# A nanobody on the helical face of SdhE

The surface covered by this nanobody was a helical face of the FAD assembly factor SdhE from Reinekea, where aromatic and aliphatic side chains lay among charged and polar ones. All structures described here, and every gain, loss or lack of change in binding, came from computation and not from experiment.

The target, possibly one domain of the full protein: MLELDVILLPFTEKRYRDLSPEDQRDYHALINCEDQDLFNWFMEKAVCPDPSIRRMVNLVLEHARQG

The starting nanobody, a VHH of 120 residues: QVQLQESGGGLVQAGGSLRLSCAASGSFSKMLLSGWYRQAPGKQRELLASITSDGRTNYADSVKDRFTISRDNAKNTVYLQINSLKPEDTAVYYCNSLLLGHGRRLEAYWGQGTQVTVSS

Predicted starting complex, target first:
């Protein structure tokens, strides 16, 4: 299985706490998606059709790239 | 295998209180992010409250003043105290946790749900 911890763990521990209540809700939706979907989105092999989850994918990727 | 087990639901009179528990069992190193949800018949599952590993909480506006989420790290258990219950709080309540496995594998789990029924 893809090790999603490289991408999600830093965001969950460092950025999540500073998100707005709405963004925190959307993050919960993101982490409950299937692992294969998460892998494809984070590897930019597919784009999530749900705008709110897609926004959260982009925030997580932005955090990972600034790291 | 990792499992989440909810308990504490039941039938309660309007104005009453319940304490829901969600115990995580199995092999894992840390509960990173936990939440309580509910789903009433014919409605979508909604996030009610969340708590981080360091104890920061957030609540849906609909329950902010009546519900309290907490955690006991030694017992790997997340609680939801639900006070001043109304008939519209009747639903199945689910816990959800993002757990870090010993191999640094992150995975989100759901419990089976516990029924809360509030009579008028």
């Amino acid at each position: 299985m893809l090790e999603l911890d490289v991408i999600l763990l830093p965001f969950t521990e460092k950025r999540y706490r500073d998100l707005s209540p709405e963004d925190q809700r959307d993050y919960h939706a993101l982490i409950n998606c299937e692992d294969q979907d998460l892998f494809n989105w984070f590897m930019e092999k597919a784009v999530c059709p749900d705008p709110s989850i897609r926004r959260m994918v982009n925030l997580v990727l932005e955090h990972a790239r600034q790291g | 295998q990792v499992q989440l087990q909810e308990s504490g639901g039941g039938l309660v009179q309007a104005g009453g209180s319940l304490r829901l528990s969600c115990a995580a069992s199995g092999s894992f190193s840390k509960m990173l992010l936990s939440g309580w949800y509910r789903q009433a018949p014919g409605k979508q599952r909604e996030l009610l409250a969340s708590i981080t590993s360091d104890g920061r909480t957030n609540y849906a506006d609909s329950v902010k003043d009546r519900f309290t989420i907490s955690r006991d790290n030694a017992k790997n258990t997340v609680y939801l105290q639900i006070n001043s219950l109304k008939p519209e709080d009747t639903a199945v309540y689910y816990c959800n946790s993002l757990l870090l496995g010993h191999g640094r594998r992150l995975e989100a789990y759901w419990g089976q749900g516990t029924q809360v029924t509030v009579s008028s």

Numbering runs sequentially along each chain and follows no antibody scheme.

The covered face stretched from the target's Asp5 and Leu9, past Glu13, Tyr16 and Arg17, to Gln24, His28, Ile31 and Asn32. In the starting complex, the binder's CDR1 met Leu9, Glu13 and the aromatic residues, CDR2 lay near Tyr16, Arg17 and Gln24, and CDR3 reached Asp5, Ile31 and Asn32. Framework residues also took part. A script chose the mutations, all in the binder. Each mutant was made from, and compared with, the current lead, meaning the best design up to that point.

## 1. p.Ser34Gly

The p.Ser34Gly mutant looked like a large step backward in the prediction. Ser34, in CDR1, had only grazed the target's His28, and glycine made no lasting contact. The binder's Leu47 and Ser50 also lost touch with His28, and Asn58 with Pro21, despite new contacts to Thr12 and Gln24. Serine may have supported its neighbours in a way that flexible glycine could not. The starting design remained the current lead.

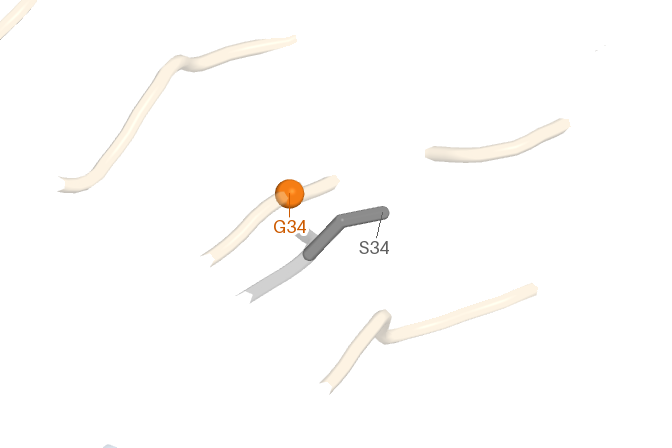
The site of p.Ser34Gly, with no target residue near enough to draw; in the close-ups, the old side chain is gray, the new one orange and target residues blue. The close-ups each come from a single predicted structure, whose polar contacts are dashed; the discussion ignores those that don't recur across predictions.

## 2. p.Asn58Phe

For p.Asn58Phe, the computed call was that binding went up. Asn58, in CDR2, had touched the target's Pro21 and hydrogen-bonded to Gln24. Phenylalanine gave up that bond and lay against Tyr16, Arg17 and Gln24. Elsewhere, the binder's Leu33 reached Thr12 and its framework Tyr37 formed a hydrogen bond to His28, while Ser50 lost contact with that histidine.

A flat ring can pair with a tyrosine and cover the long side chains of arginine and glutamine, which probably outweighed an exposed hydrogen bond. This mutant became the current lead.

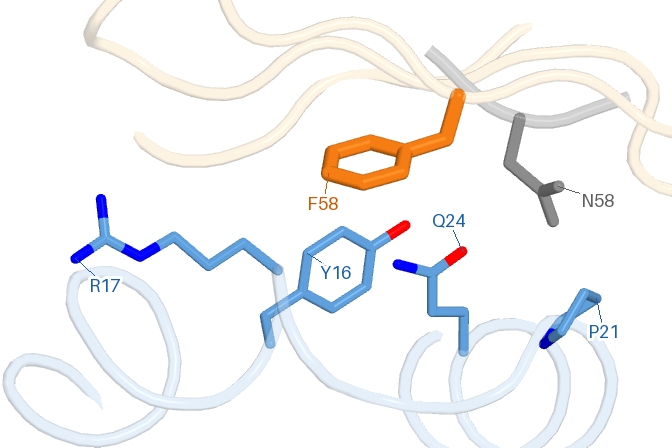
p.Asn58Phe beside target Tyr16, Arg17, Pro21 and Gln24.

## 3. p.Ser50Leu

After p.Ser50Leu, the modelled interface was plausibly much less stable. Ser50, in CDR2, had hydrogen-bonded to the target's Tyr16. The mutant could not be placed reliably on the target, so its contacts were unknown. Leucine has no hydroxyl and needs more room, and either difference could have mattered. Serine was retained.

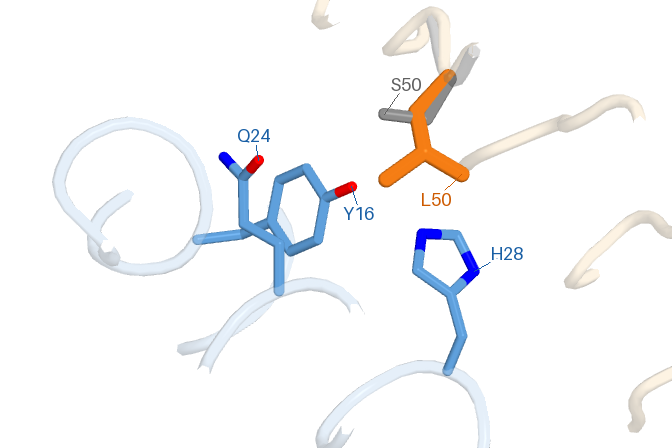
p.Ser50Leu laid onto the earlier design's pose, with target Tyr16, Gln24 and His28.

## 4. p.Leu32Ile, p.Arg56Gln, p.Phe58Val and p.Gly103Leu

According to the prediction, p.Leu32Ile, p.Arg56Gln, p.Phe58Val and p.Gly103Leu together made the binder far worse at holding the target. In CDR1, Ile32 kept the contact with the target's Leu9 and added Thr12. In CDR2, Gln56 still touched Arg17 without placing a positive charge beside it, while Val58 kept Arg17 and Gln24 but fell short of Tyr16. In CDR3, Leu103 merely brushed the target's Met1.

The binder's Thr52 also left Tyr16, although Ser50 settled against it and Tyr37 against His28. Reduced cover of Tyr16 was a possible cause, but no single mutation could be blamed. None was kept.

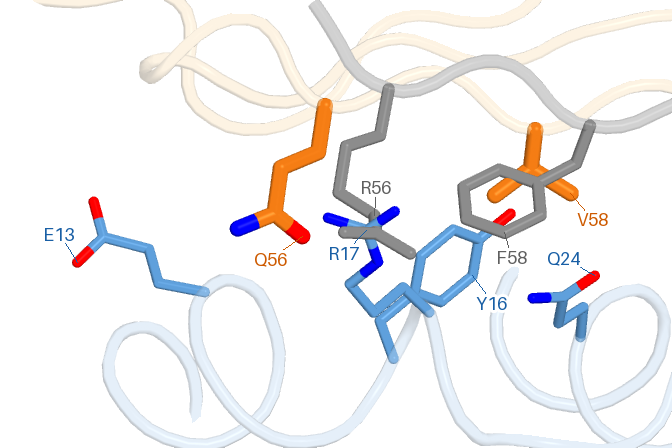
p.Phe58Val and p.Arg56Gln with target Glu13, Tyr16, Arg17 and Gln24.

## 5. p.Thr52Leu

The p.Thr52Leu mutant looked like an improvement in the model. Thr52, in CDR2, had rested against the target's Tyr16, and leucine preserved that contact while extending to Thr12. The longer, wholly nonpolar side chain probably covered more of the space between the tyrosine ring and the threonine, which lie one helical turn apart. The current lead now carried both Leu52 and Phe58.

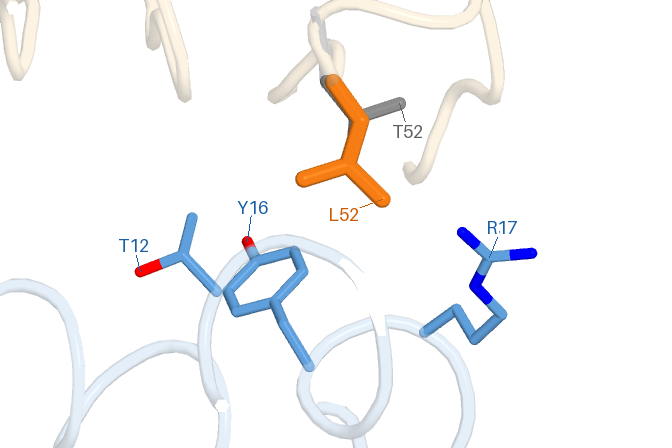
p.Thr52Leu with target Thr12, Tyr16 and Arg17.

## 6. p.Phe58Asn

The computed verdict on p.Phe58Asn was that binding went sharply down. This reversion restored the hydrogen bond to the target's Gln24 but surrendered the contacts with Tyr16 and Arg17. Even with Leu52 in place, broad contact from a ring seemed to be worth more here than the polar bond. Phe58 stayed.

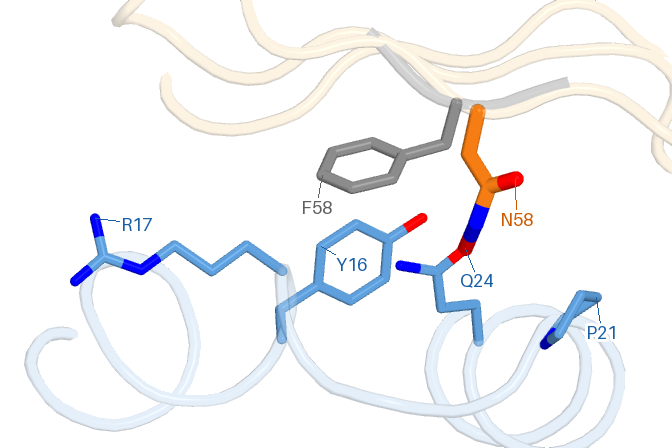
p.Phe58Asn with target Tyr16, Arg17, Pro21 and Gln24.

## 7. p.Lys30Arg

With p.Lys30Arg, the predicted interface was plausibly about as stable as before. Lys30, in CDR1, had formed a salt bridge with the target's Glu13, and arginine did the same, although the binder's Leu32 lost its contact with that glutamate. Either long, positive side chain apparently served. The current lead kept its lysine.

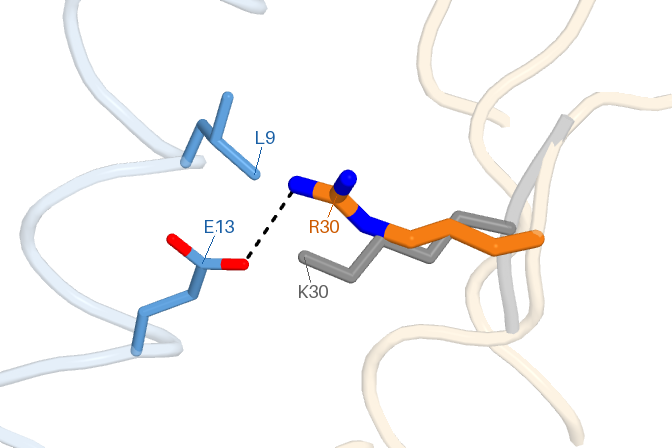
p.Lys30Arg with target Leu9 and Glu13.

## 8. p.Leu52Asn

By the prediction, p.Leu52Asn left the binder much worse at holding the target. Leucine had covered the target's Thr12 and Tyr16, whereas asparagine only skimmed Arg17. The binder's Phe58 lost Tyr16 and gained Pro21, and Tyr37 lost its hydrogen bond to His28. Arg56 bonded to the backbone of Arg17 and escaped the nearby like charge, but this did not compensate.

A polar amide seemed poorly suited to this patch, and the disturbance reached beyond the mutated residue. Leu52 was retained.

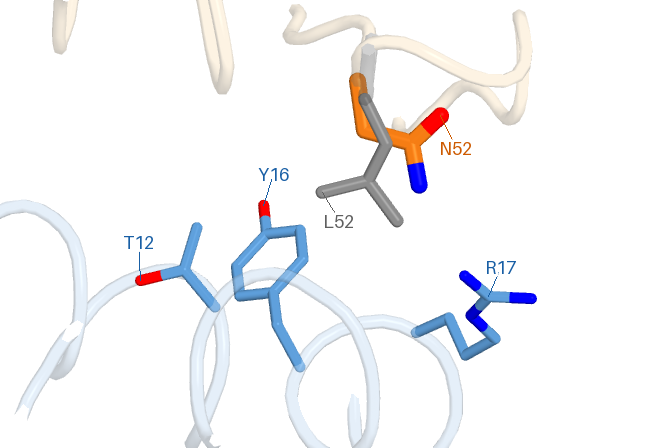
p.Leu52Asn with target Thr12, Tyr16 and Arg17.

## 9. p.Leu98Ile

In the calculation, the p.Leu98Ile mutant looked like a major setback. Both isomers at this CDR3 position touched the target's Ile31, and the binder's Leu32 even gained a contact with Thr12, so the contacts did not explain the result. Isoleucine branches closer to the backbone and may have fitted less comfortably. The mutation was discarded.

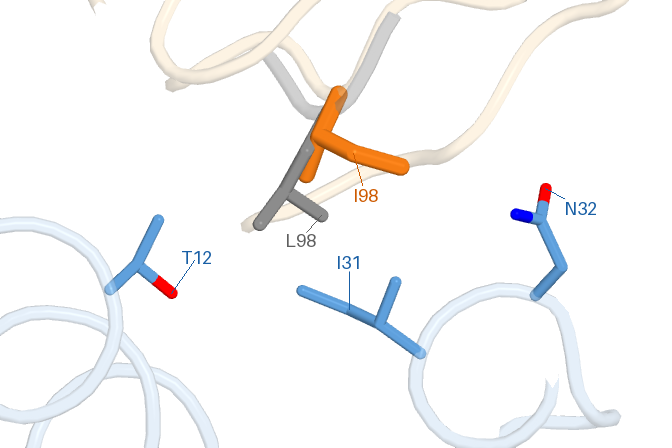
p.Leu98Ile with target Thr12, Ile31 and Asn32.

## 10. p.His102Arg

For p.His102Arg, the call was that predicted binding stayed essentially flat. Neither histidine nor arginine at this CDR3 position engaged the target consistently, so the added charge presumably had no partner to attract or repel. The current lead was unchanged.

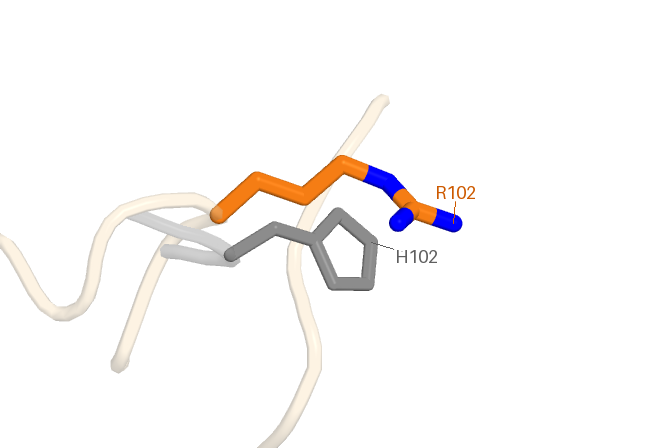
The site of p.His102Arg, with no target residue near enough to draw.

## 11. p.Leu52Phe

The computed interface after p.Leu52Phe was plausibly far less stable. Leucine had fitted against the target's Thr12 and Tyr16, but phenylalanine yielded no trustworthy arrangement of the complex. Taken with the threonine and asparagine results, this suggested a site that favored a nonpolar side chain of moderate size and had no room for a rigid ring. Leu52 stayed.

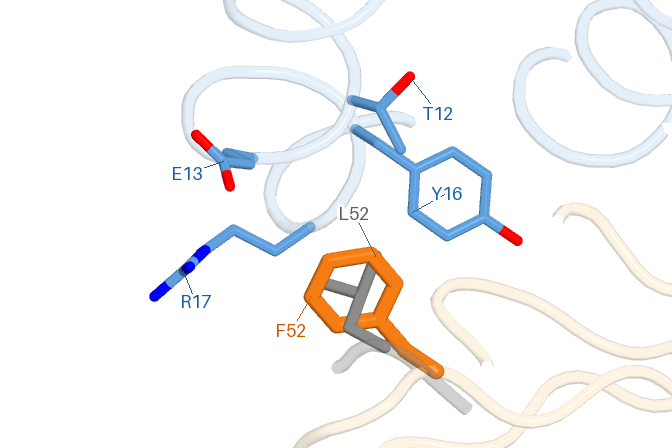
p.Leu52Phe with target Thr12, Glu13, Tyr16 and Arg17.

## 12. p.Ala108Phe

According to the model, p.Ala108Phe made the binder far worse at holding the target. Ala108, in CDR3, had sat against the target's Asn32, which also hydrogen-bonded to the binder's Asn96 and Trp110. The mutant's position on the target was uncertain. A ring in place of a methyl group may have crowded this close polar arrangement. Alanine was kept.

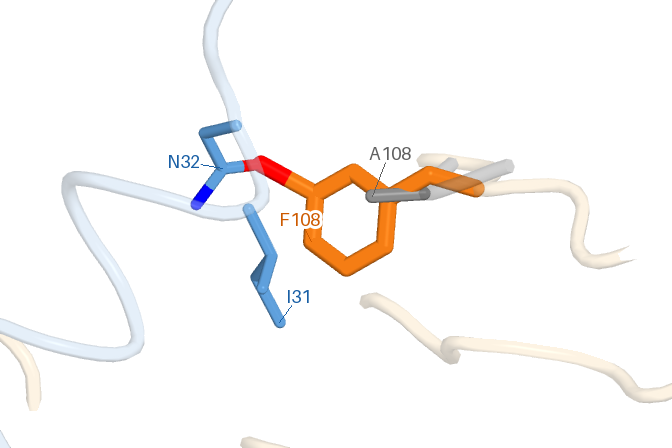
p.Ala108Phe with target Ile31 and Asn32.

## 13. p.Asn96Gly

The p.Asn96Gly mutant looked like a large predicted loss. Asn96, at the base of CDR3, had hydrogen-bonded to the target's Asn32, and no dependable complex emerged with glycine. Removing the amide took away that bonding partner and may also have loosened the loop. The mutation was not carried forward.

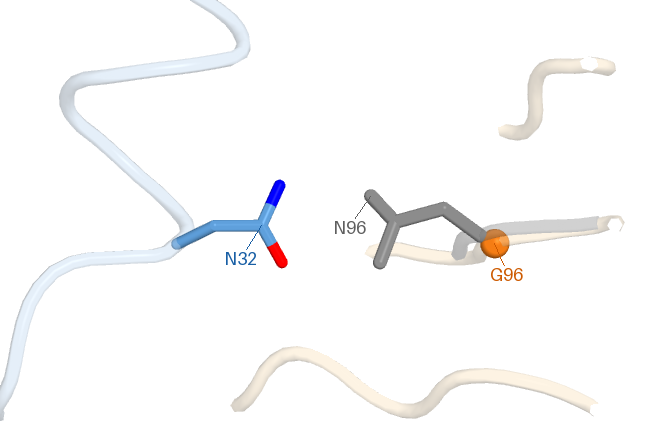
p.Asn96Gly laid onto the earlier design's pose, with target Asn32.

## 14. p.Leu33Met

The computed call for p.Leu33Met was a steep drop in binding. Leu33, in CDR1, had nestled among the target's Thr12, Tyr16, Tyr27 and His28. With methionine, the binder could not be located with confidence. Both residues are hydrophobic and similar in volume, so the compact, branched shape of leucine probably mattered in this largely aromatic setting. Leu33 remained.

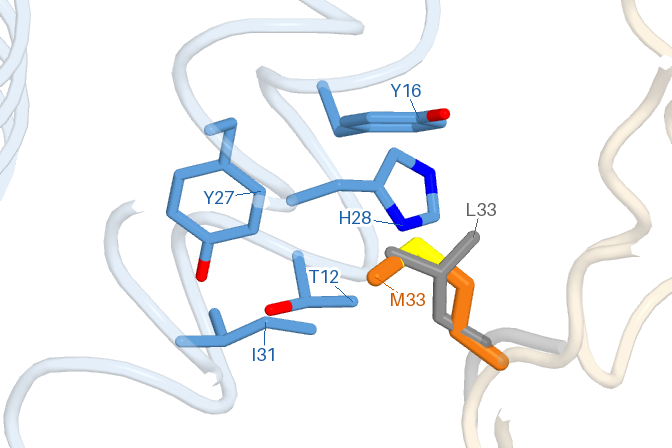
p.Leu33Met with target Thr12, Tyr16, Tyr27, His28 and Ile31.

## 15. p.Leu52Phe, p.Phe58Tyr, p.Leu98Ile and p.Arg105Ser

After p.Leu52Phe, p.Phe58Tyr, p.Leu98Ile and p.Arg105Ser, the modelled interface was plausibly much less stable, and its geometry was unresolved. The mutations altered both CDR2 residues lying against the target's Tyr16, changed the CDR3 residue against Ile31, and removed a salt bridge between the binder's Arg105 and the target's Asp35.

Phe52 and Ile98 had each fared badly alone and could have accounted for the result, so Tyr58 and Ser105 could not be judged. The whole set was dropped.

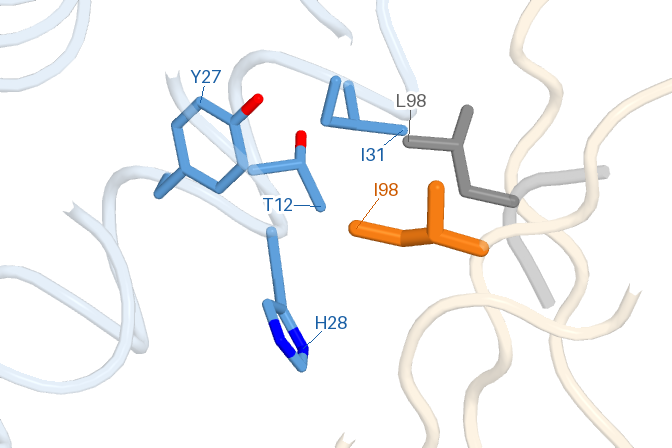
p.Leu98Ile, one of this mutant's mutations, with target Thr12, Tyr27, His28 and Ile31.

## 16. p.Ser50Lys

The prediction was that p.Ser50Lys made the binder much worse at holding the target. The hydroxyl that had bonded to the target's Tyr16 was gone, and no reliable placement was found. Lysine can donate hydrogen bonds, but it is far longer than serine and costly to bury. That both leucine and lysine fared poorly suggested a confined site suited to a small polar residue. Ser50 stayed.

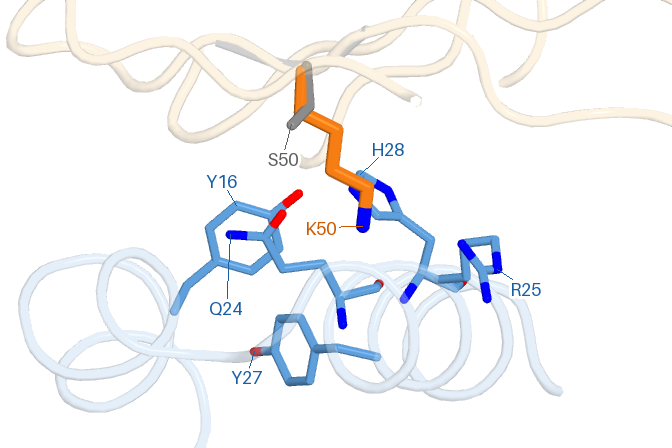
p.Ser50Lys laid onto the earlier design's pose, with target Tyr16, Gln24, Arg25, Tyr27 and His28.

## 17. p.Phe58Arg

The p.Phe58Arg mutant looked like a long step backward in the model. The ring that had covered the target's Tyr16, Arg17 and Gln24 was lost, and the new complex was too uncertain to interpret. Arginine would have brought another positive charge toward Arg17, already close to the binder's Arg56, so repulsion may have added to the loss of the ring. Phe58 was retained.

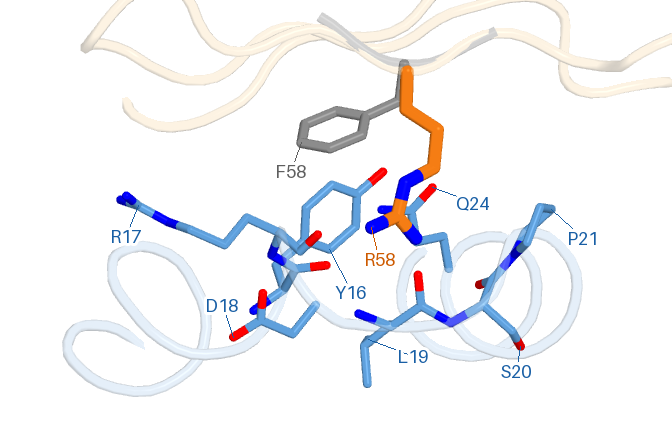
p.Phe58Arg laid onto the earlier design's pose, with target residues including Tyr16, Arg17, Pro21 and Gln24.

## 18. p.Asn96Lys

For p.Asn96Lys, the verdict was that predicted binding fell heavily. Lysine replaced the binder's short amide partner for the target's Asn32, and the two proteins found no convincing fit. Since neither glycine nor lysine could stand in, the length and bonding geometry of asparagine probably both counted. The current lead kept Asn96.

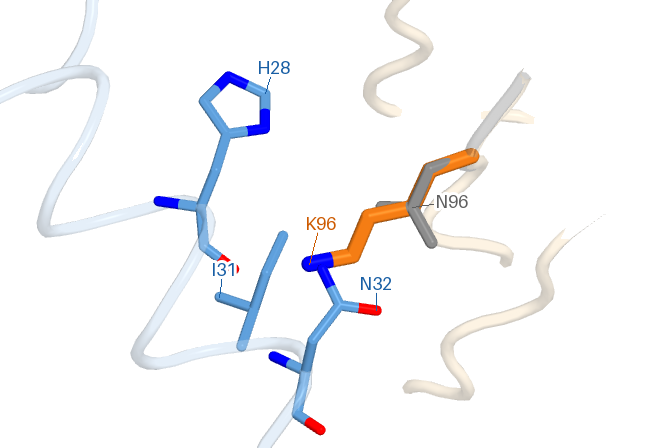
p.Asn96Lys laid onto the earlier design's pose, with target His28, Ile31 and Asn32.

## 19. p.Phe28Val, p.Lys30Arg, p.Met31Ile and p.Gly101Leu

With p.Phe28Val, p.Lys30Arg, p.Met31Ile and p.Gly101Leu combined, the predicted interface was plausibly more stable. Arg30 maintained the salt bridge to the target's Glu13. Binder positions 28 and 31 in CDR1, and 101 in CDR3, had no persistent contact with the target before or after. Elsewhere, the binder's Ala108 gained a contact with the target's Ile31, and Leu32 lost its contact with Glu13.

These small shifts did not clearly explain the gain. Because p.Lys30Arg had been neutral alone, the other mutations may have helped by shaping the loops, but none could be credited individually. All four were carried forward.

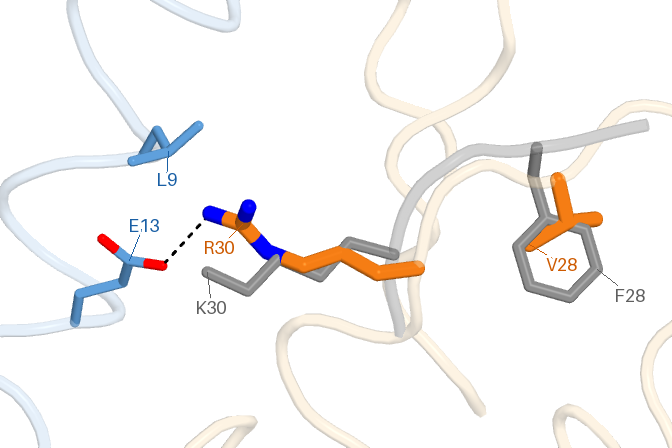
p.Lys30Arg and p.Phe28Val with target Leu9 and Glu13.

## The final design

Mutant 19 was the best design overall, with a confidently modelled interface and a large predicted advantage over the start. It carried p.Phe28Val, p.Lys30Arg, p.Met31Ile, p.Thr52Leu, p.Asn58Phe and p.Gly101Leu.

Its sequence: QVQLQESGGGLVQAGGSLRLSCAASGSVSRILLSGWYRQAPGKQRELLASILSDGRTFYADSVKDRFTISRDNAKNTVYLQINSLKPEDTAVYYCNSLLLLHGRRLEAYWGQGTQVTVSS

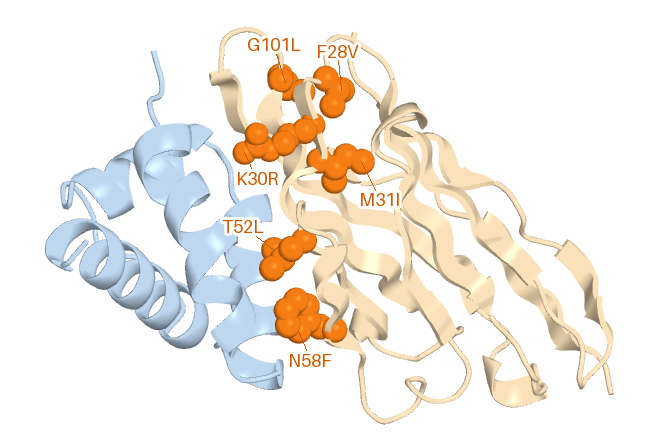
The whole final complex, with the target pale blue, the binder pale orange and side chains that differ from the start shown as orange spheres.

## What this target wants from a binder

The predictions favored close, well-fitted cover of the target's Tyr16 and its neighbours. On the binder, this meant leucine at 33 among the aromatic residues, leucine at 52 spanning Thr12 and Tyr16, phenylalanine at 58 across Tyr16, Arg17 and Gln24, and a small serine at 50 bonding to the tyrosine.

Around the target's Ile31 and Asn32, they favored leucine at binder position 98, asparagine at 96 and a small alanine at 108. Serine was preferred to glycine at 34, and either lysine or arginine at 30 suited the target's Glu13. The binder's Tyr37, Leu47, Leu106 and Trp110, and a salt bridge from its Asp54 to the target's Arg17, also formed part of the final interface, but were never varied.

The predictions argued against bulk at binder positions 50 and 108, a ring or an amide at 52, asparagine or arginine at 58, and glycine or lysine at 96. Even methionine at 33 and isoleucine at 98 were strongly disfavored, which suggested that this surface rewarded the shape of a side chain as well as its hydrophobicity.